# Fitting a helical minibinder to ribosome-binding factor A

The site on ribosome-binding factor A from Candidatus Coatesbacteria poses a mixed chemical problem. A binder has to cover greasy side chains on a helix and neighboring strands while accommodating charged residues and exposed backbone close by. All structures and binding effects described here were computed, and none has been tested experimentally.

Target sequence: MTEEDALRIRKIESLIQDEVSMILETKISDEKIGMVTITRVKMTKDLKFANVYFTALGSEEERESSLKALTRASSRIQRFLGDNIRLKYTPVLRFFRDKGAESGFRVINILNDLRRKGRL

The starting binder, 64 residues with two helices joined by a loop: ESLREILERTRNILEKALIRAKRRAEHHPEIASRYERYISILEQEIRTVEDLLRELDEAEEESQ

Computed backbone of the complex, before any changes:
């Protein structure tokens, strides 16, 4: 894979991230999805799938509920995506919780709890 | 990944979430009051991260 090919793929991933975020902001009113933030997109090498990572503030249960709702809506989101972008193939969307982002929030919560208890 | 890198990455995520929450509130005025609470939570979380970054800077200066 050339550097130019890698740059093109990263540009597509950024485009999909922006478009999926806009679709969720403007076209989808399903409250079960909740308040999610798309954090990154990773295309498969064959470009047929886009792995879309998200995070949300809230409990473990709320995050799992968002995942299920996004997964149920994935075909509808894909159709809006296909209408908005000019790729030869619109990738199938697969949604994942961004565990790295979730770990960051947990670290912050632990540190802030210690600050409030005077242990920092 | 260092503690500073975790805090900076998380601040960036929160800032992006804040921008999107404000935009979503503009597009869905019928539920905008619910977004107002979420926006307030995001702003508080950003302040918390910024406070922690400041404390990390102070601790590093003391150890130098």
């Amino acid at each position: 894979m050339t550097e130019e090919d890698a740059l093109r793929i990263r540009k597509i991933e950024s485009l999909i991230q922006d478009e999926v975020s806009m679709i969720l902001e403007t076209k989808i009113s399903d409250e079960k999805i909740g308040m999610v933030t798309i954090t990154r997109v990773k295309m498969t090498k064959d470009l047929k799938f886009a792995n879309v990572y998200f995070t949300a503030l809230g409990s473990e249960e709320e995050r799992e509920s968002s995942l299920k709702a996004l997964t149920r809506a994935s075909s509808r989101i894909q159709r809006f995506l296909g209408d908005n972008i000019r790729l030869k193939y619109t990738p199938v969307l697969r949604f994942f919780r961004d565990k790295g982002a979730e770990s960051g929030f947990r670290v912050i919560n632990i540190l802030n709890d210690l600050r409030r208890k005077g242990r920092l | 990944e260092s503690l500073r890198e975790i805090l900076e990455r998380t601040r960036n995520i929160l800032e992006k979430a804040l921008i999107r929450a404000k935009r979503r509130a503009e597009h869905h005025p019928e539920i905008a009051s619910r977004y107002e609470r979420y926006i307030s939570i995001l702003e508080q979380e950003i302040r918390t991260v910024e406070d922690l970054l400041r404390e990390l800077d102070e601790a590093e200066e003391e150890s130098q």

Each mutant was built from, and compared with, the best design so far, called the reference.

## The binder's loop and flanking helices

The first mutant combined Arg20 to Tyr with His28 to Phe. Binder Arg20 had rested against target Glu25, which His28 only grazed. The pair ranked better and became the reference. Tyr20 reached target Leu24, Glu25, Met35 and Val36 and hydrogen bonded to the Gly34 backbone, while Phe28 lay along target Thr26 through Ser29. Both rings plausibly covered more surface, though their contributions could not be separated.

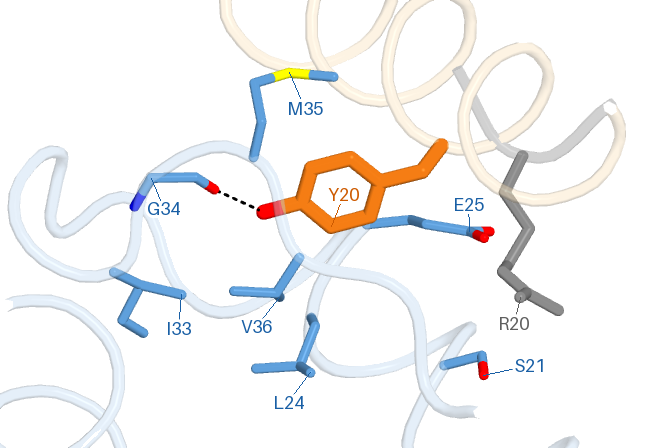
Arg20 to Tyr near target Leu24, Glu25, Gly34, Met35 and Val36, with the old side chain gray, the new one orange and target residues blue. Dashes in these pictures mark polar contacts in a single prediction; the discussion ignores those that don't recur across predictions.

Leu42 to Ile changed a second-helix residue that only brushed target Met35. Predicted affinity increased, and the substitution was kept. Ile42 made the same marginal contact, so the contacts did not explain the gain.

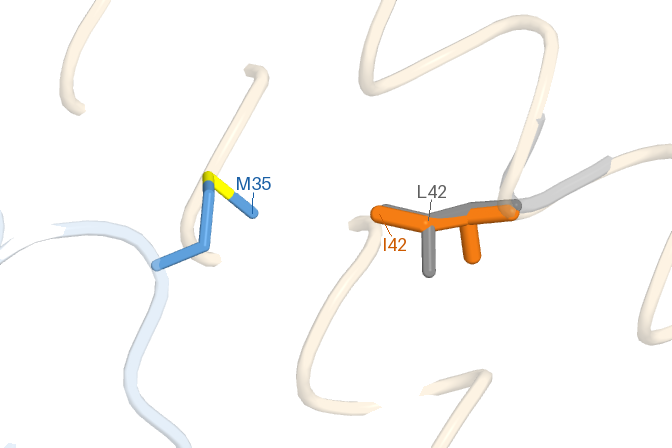
Leu42 to Ile beside target Met35.

## Along the target's C-terminal helix

Leu7 to Val came with Asp51 to Glu. The leucine had touched target Ile108, and the aspartate had formed a salt bridge with target Arg115. This mutant scored level with the reference and was not kept. Both interactions survived, suggesting some latitude in side-chain length.

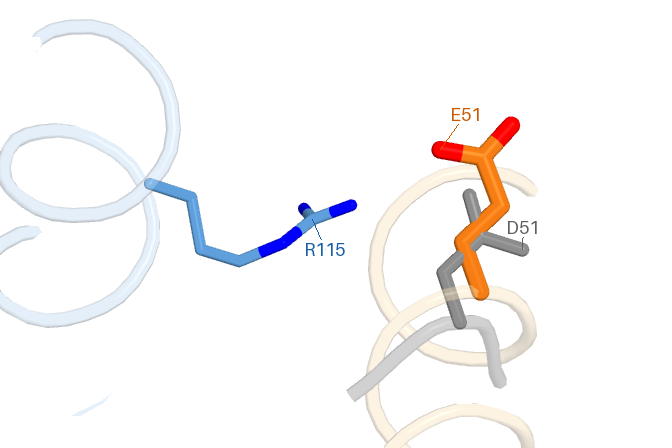
Asp51 to Glu beside target Arg115.

Ile6 to Tyr and Leu52 to Tyr replaced residues lying against target Gly104 and Leu111, respectively. The predicted effect was strongly negative. Tyr6 only skimmed target Gly104 and Phe105, Tyr52 found no stable partner, and binder Leu3 and Leu7 lost their contacts with this helix. One or both rings may have been too bulky for close packing.

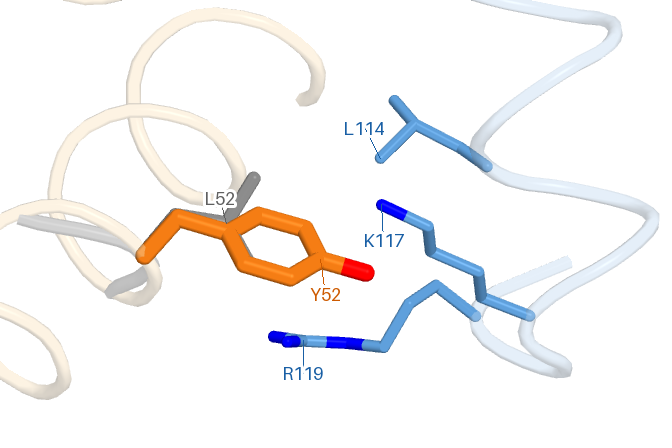
Leu52 to Tyr near target Leu114, Lys117 and Arg119, with the old binder overlaid on the new pose.

Leu3 to Ile and Ile6 to Arg altered the binder's contacts with target Leu111 and Gly104. The mutant ranked far worse. Ile3 hardly reached target Val107 and Leu111, and Arg6 lay against Val107. Either the changed branching or a charge on this nonpolar surface could have been responsible.

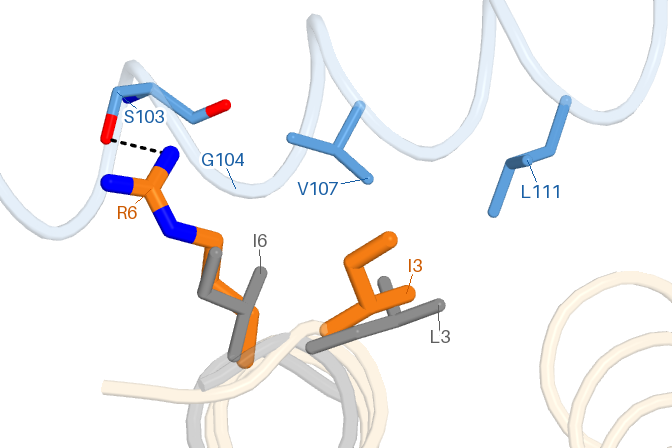
Leu3 to Ile and Ile6 to Arg near target Ser103, Gly104, Val107 and Leu111.

## Contacts across the binding face

Ala21 to Leu was paired with His27 to Asp, at positions touching target Met35 and Thr26, respectively. The result was expected to be a much weaker binder. The model could not place it reliably, so crowding by leucine or an unwelcome negative charge remained guesses.

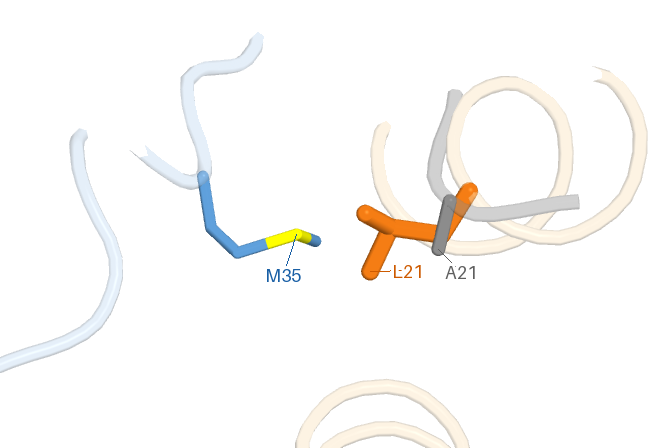
Ala21 to Leu near target Met35, with the mutant overlaid on the earlier design's pose.

Val49 to Phe enlarged a residue that sat against target Ile108. It scored below the reference. Phe49 still met Ile108, but binder Thr48 lost target Asn112 and binder Leu52 lost target Leu111. The ring probably held its neighbors away from the surface.

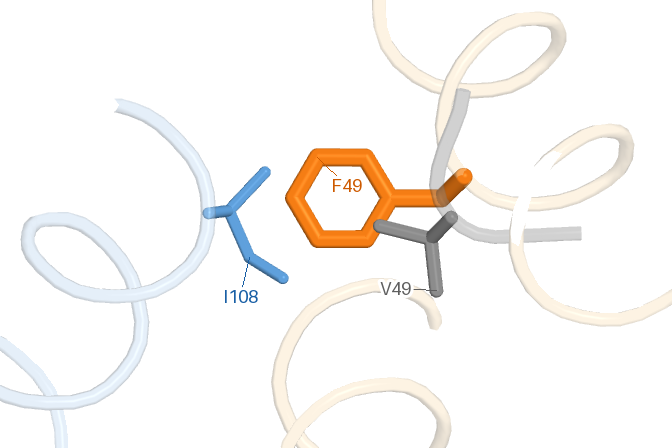
Val49 to Phe beside target Ile108.

Leu3 to Phe and Phe28 to Arg changed the residues covering target Leu111 and target Thr26 through Ser29. Predicted affinity fell sharply. Phe3 shifted to target Val107, Arg28 kept only a glancing contact with target Ser29, and binder Tyr20 lost target Leu24. Losing the loop's aromatic cover was a plausible cause, but so was the change at position 3.

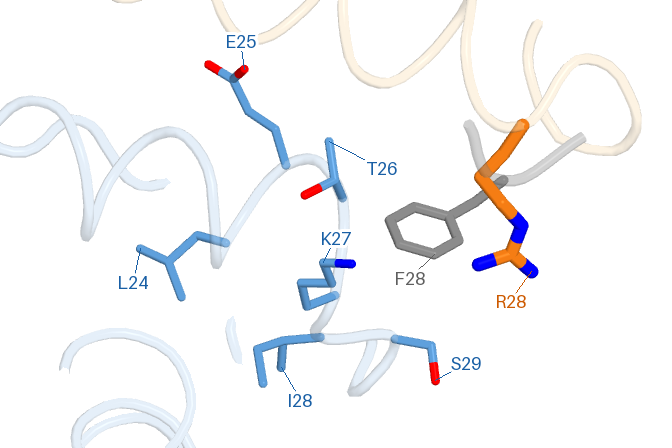
Phe28 to Arg beside target Leu24 through Ser29.

Arg23 to Lys exchanged the binder's salt-bridge partner for target Glu25. The predicted effect was neutral, and the reference stood. Lysine preserved both the packing and the charge pair.

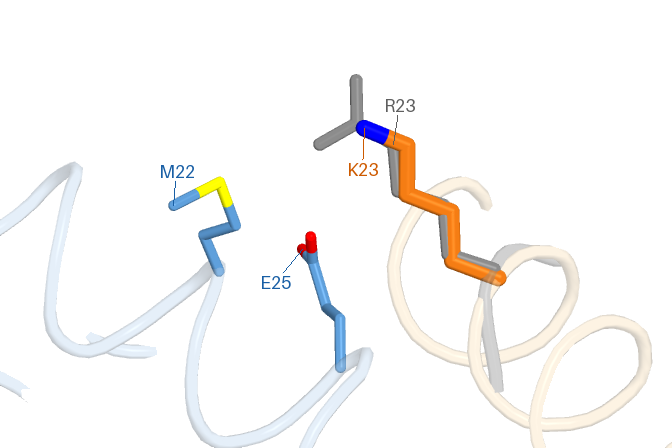
Arg23 to Lys near target Met22 and Glu25.

Thr10 to Gln and Ala17 to Gly both lay in the first helix. Thr10 had touched target Phe105 and Ile108, while Ala17 lightly met target Met35 and Thr37. This mutant scored above the reference and replaced it. Gln10 retained those partners, added target Gly104 and hydrogen bonded to the target's Ala101 backbone. Gly17 remained marginal, but binder Ile41 and Ile42 now settled against target Leu57 and Met35. Glutamine's reach may have helped, as may the room left by glycine, despite its usual cost to helix stability.

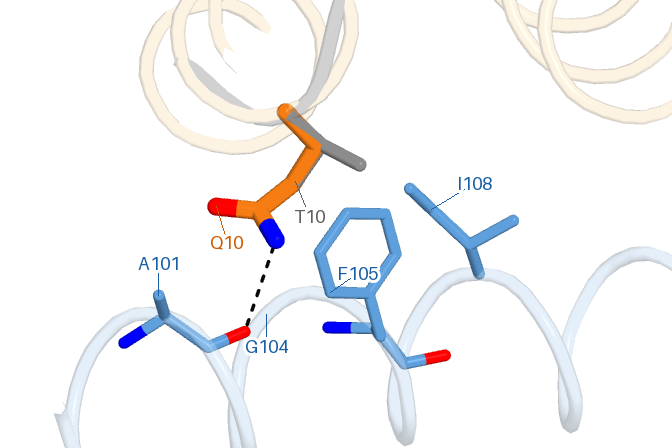
Thr10 to Gln among target Ala101, Gly104, Phe105 and Ile108.

## Around the target's acidic residues and Met35

Tyr35 to Asp removed a ring that contacted target Met35 and hydrogen bonded to the target's Gly34 backbone. The mutant ranked worse. Asp35 had no lasting target contact, and binder Arg34 lost its salt bridge to target Glu31. A short carboxylate presumably could neither cover the methionine nor reach the backbone.

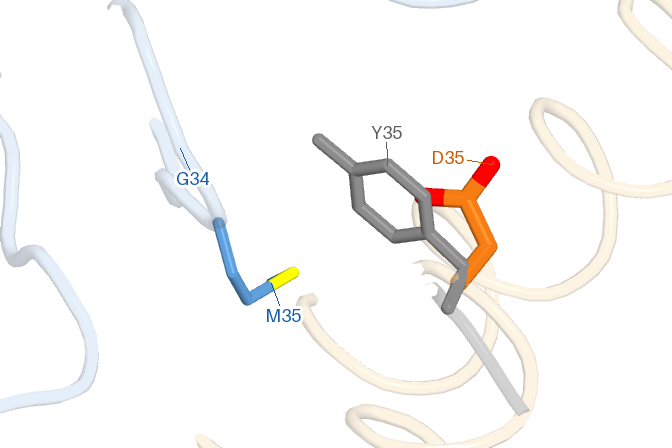
Tyr35 to Asp near target Gly34 and Met35.

Ile31 to Val and Arg34 to Lys both involved target Glu31, which the isoleucine touched and the arginine paired with. Predicted affinity was essentially unchanged, so neither was adopted. The similar replacements kept both interactions, while nearby hydrogen bonds were lost and other contacts gained.

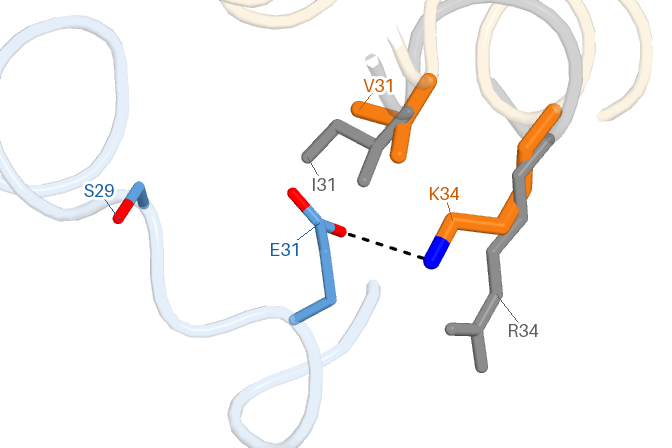
Ile31 to Val and Arg34 to Lys near target Ser29 and Glu31.

Arg23 to Glu and Asp51 to Glu changed the partners in salt bridges to target Glu25 and Arg115. The mutant ranked about the same and was set aside. Glu51 kept its bridge, whereas Glu23 still touched target Glu25 without one. That charge pair apparently contributed little, perhaps because water competed for it.

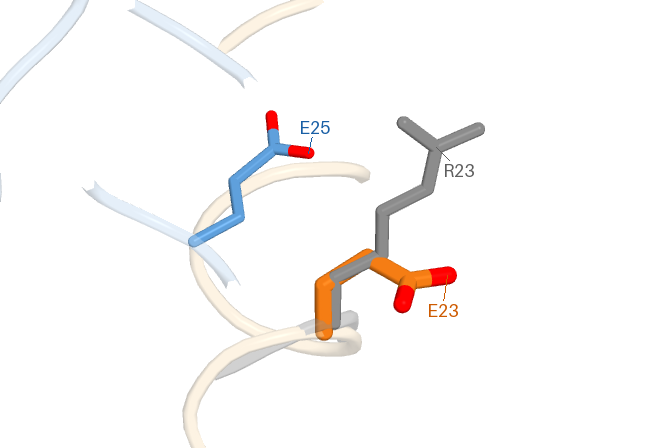
Arg23 to Glu beside target Glu25.

Glu30 to Gln neutralized a binder loop residue at the fringe of target Ser29. It scored alongside the reference, which stayed. Gln30 made no consistent contact, as would suit a position outside the working interface.

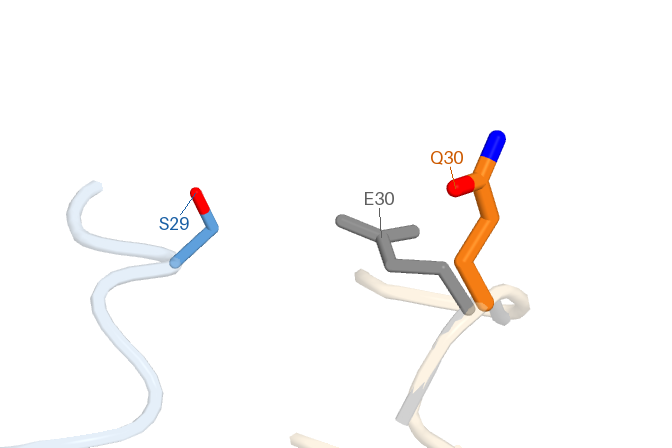
Glu30 to Gln near target Ser29.

## The second helix and its neighbors

Leu52 to Lys replaced a hydrophobic contact with target Leu111. The predicted effect was large and negative. Lys52 still touched Leu111, yet binder Leu3, Ile6 and Leu7 all lost their contacts with that target helix. As with the Tyr52 mutant, the disturbance extended to the first helix, suggesting that leucine supported the whole nonpolar cluster.

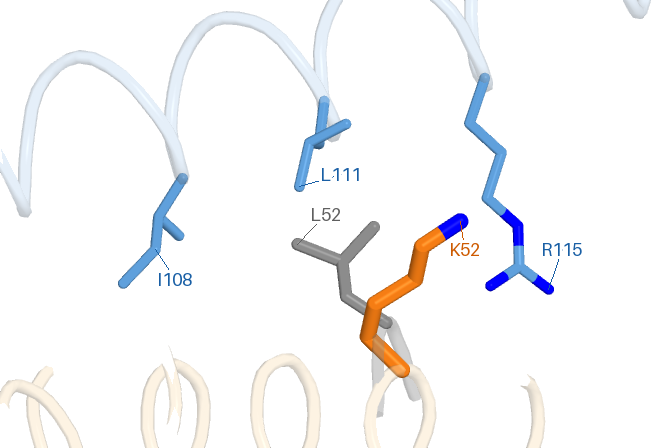
Leu52 to Lys near target Ile108, Leu111 and Arg115.

Arg23 to His accompanied Tyr38 to Gln. The arginine had paired with target Glu25, and the tyrosine had covered target Met35 and Leu57. This mutant was expected to be a weaker binder. His23 hydrogen bonded to Glu25 and Gln38 kept both partners, but binder Tyr35 lost its backbone hydrogen bond. Given the earlier tolerance at position 23, losing the ring was the likelier cause, though it was not isolated.

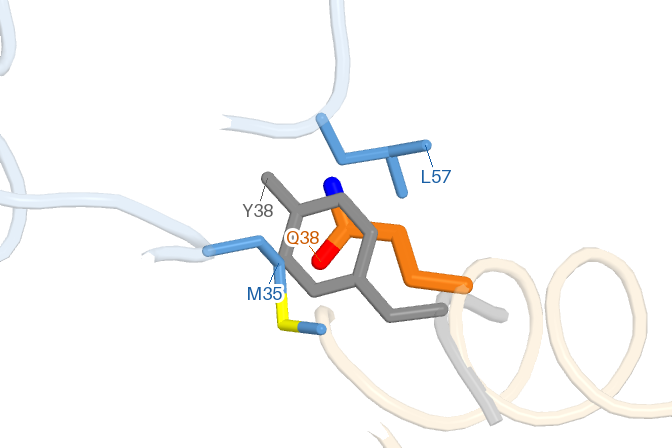
Tyr38 to Gln beside target Met35 and Leu57.

Gly17 to Ser and Ile41 to Thr changed a faint contact with target Met35 and Thr37 and a firmer one with target Leu57. Predicted affinity decreased. Ser17 hydrogen bonded to Thr37, but Thr41 disengaged. Binder Tyr38 lost Leu57, and binder Ile42 moved from Met35 to Leu57. The new hydrogen bond apparently did not offset the rearranged packing.

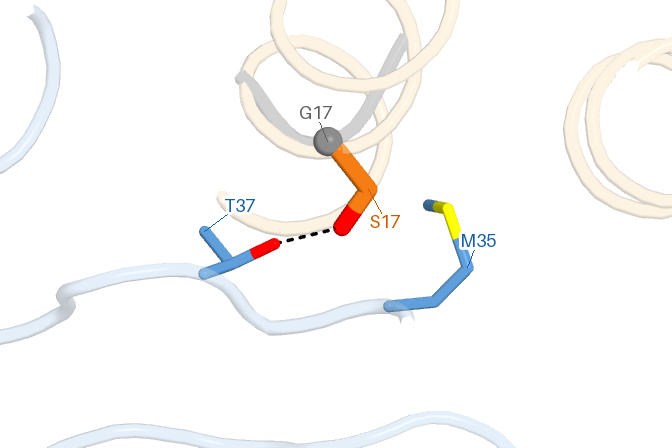
Gly17 to Ser near target Met35 and Thr37.

## What this target wants from a binder

The best design carried Thr10 to Gln, Ala17 to Gly, Arg20 to Tyr, His28 to Phe and Leu42 to Ile, and it ranked far better than the start.

Final sequence: ESLREILERQRNILEKGLIYAKRRAEHFPEIASRYERYISIIEQEIRTVEDLLRELDEAEEESQ

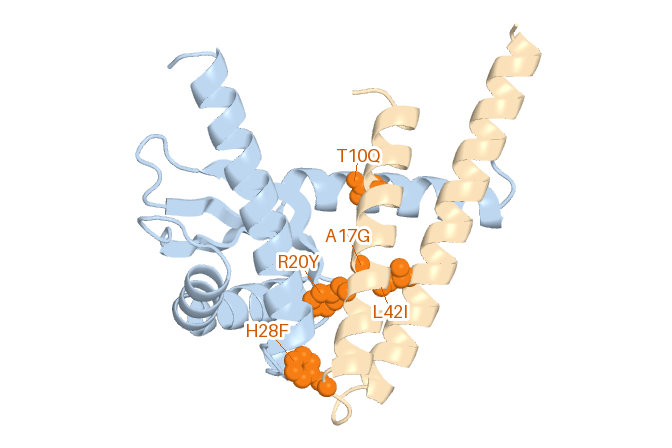
The final complex, with the target pale blue, the binder pale orange and the substituted side chains as orange spheres.

Against the target helix bearing Ile108 and Leu111, the predictions favored aliphatic residues at binder positions 3, 6, 7, 49 and 52, with Gln10 reaching the backbone alongside Gly17 farther along the binder. Around target Met35 and Leu57, they favored binder Tyr20, Tyr35, Tyr38, Ile41 and Ile42, with Phe28 covering target Thr26 through Ser29. Several of these preferences rested on paired substitutions.

The charged edge was more forgiving: binder position 23 accepted either charge, 30 could be neutral, 34 took either Arg or Lys, and 51 took either acid. The predictions argued against bulky rings or positive charges in the aliphatic cluster, and against trading the binder's aromatic or hydrophobic cover near target Met35 for smaller polar side chains.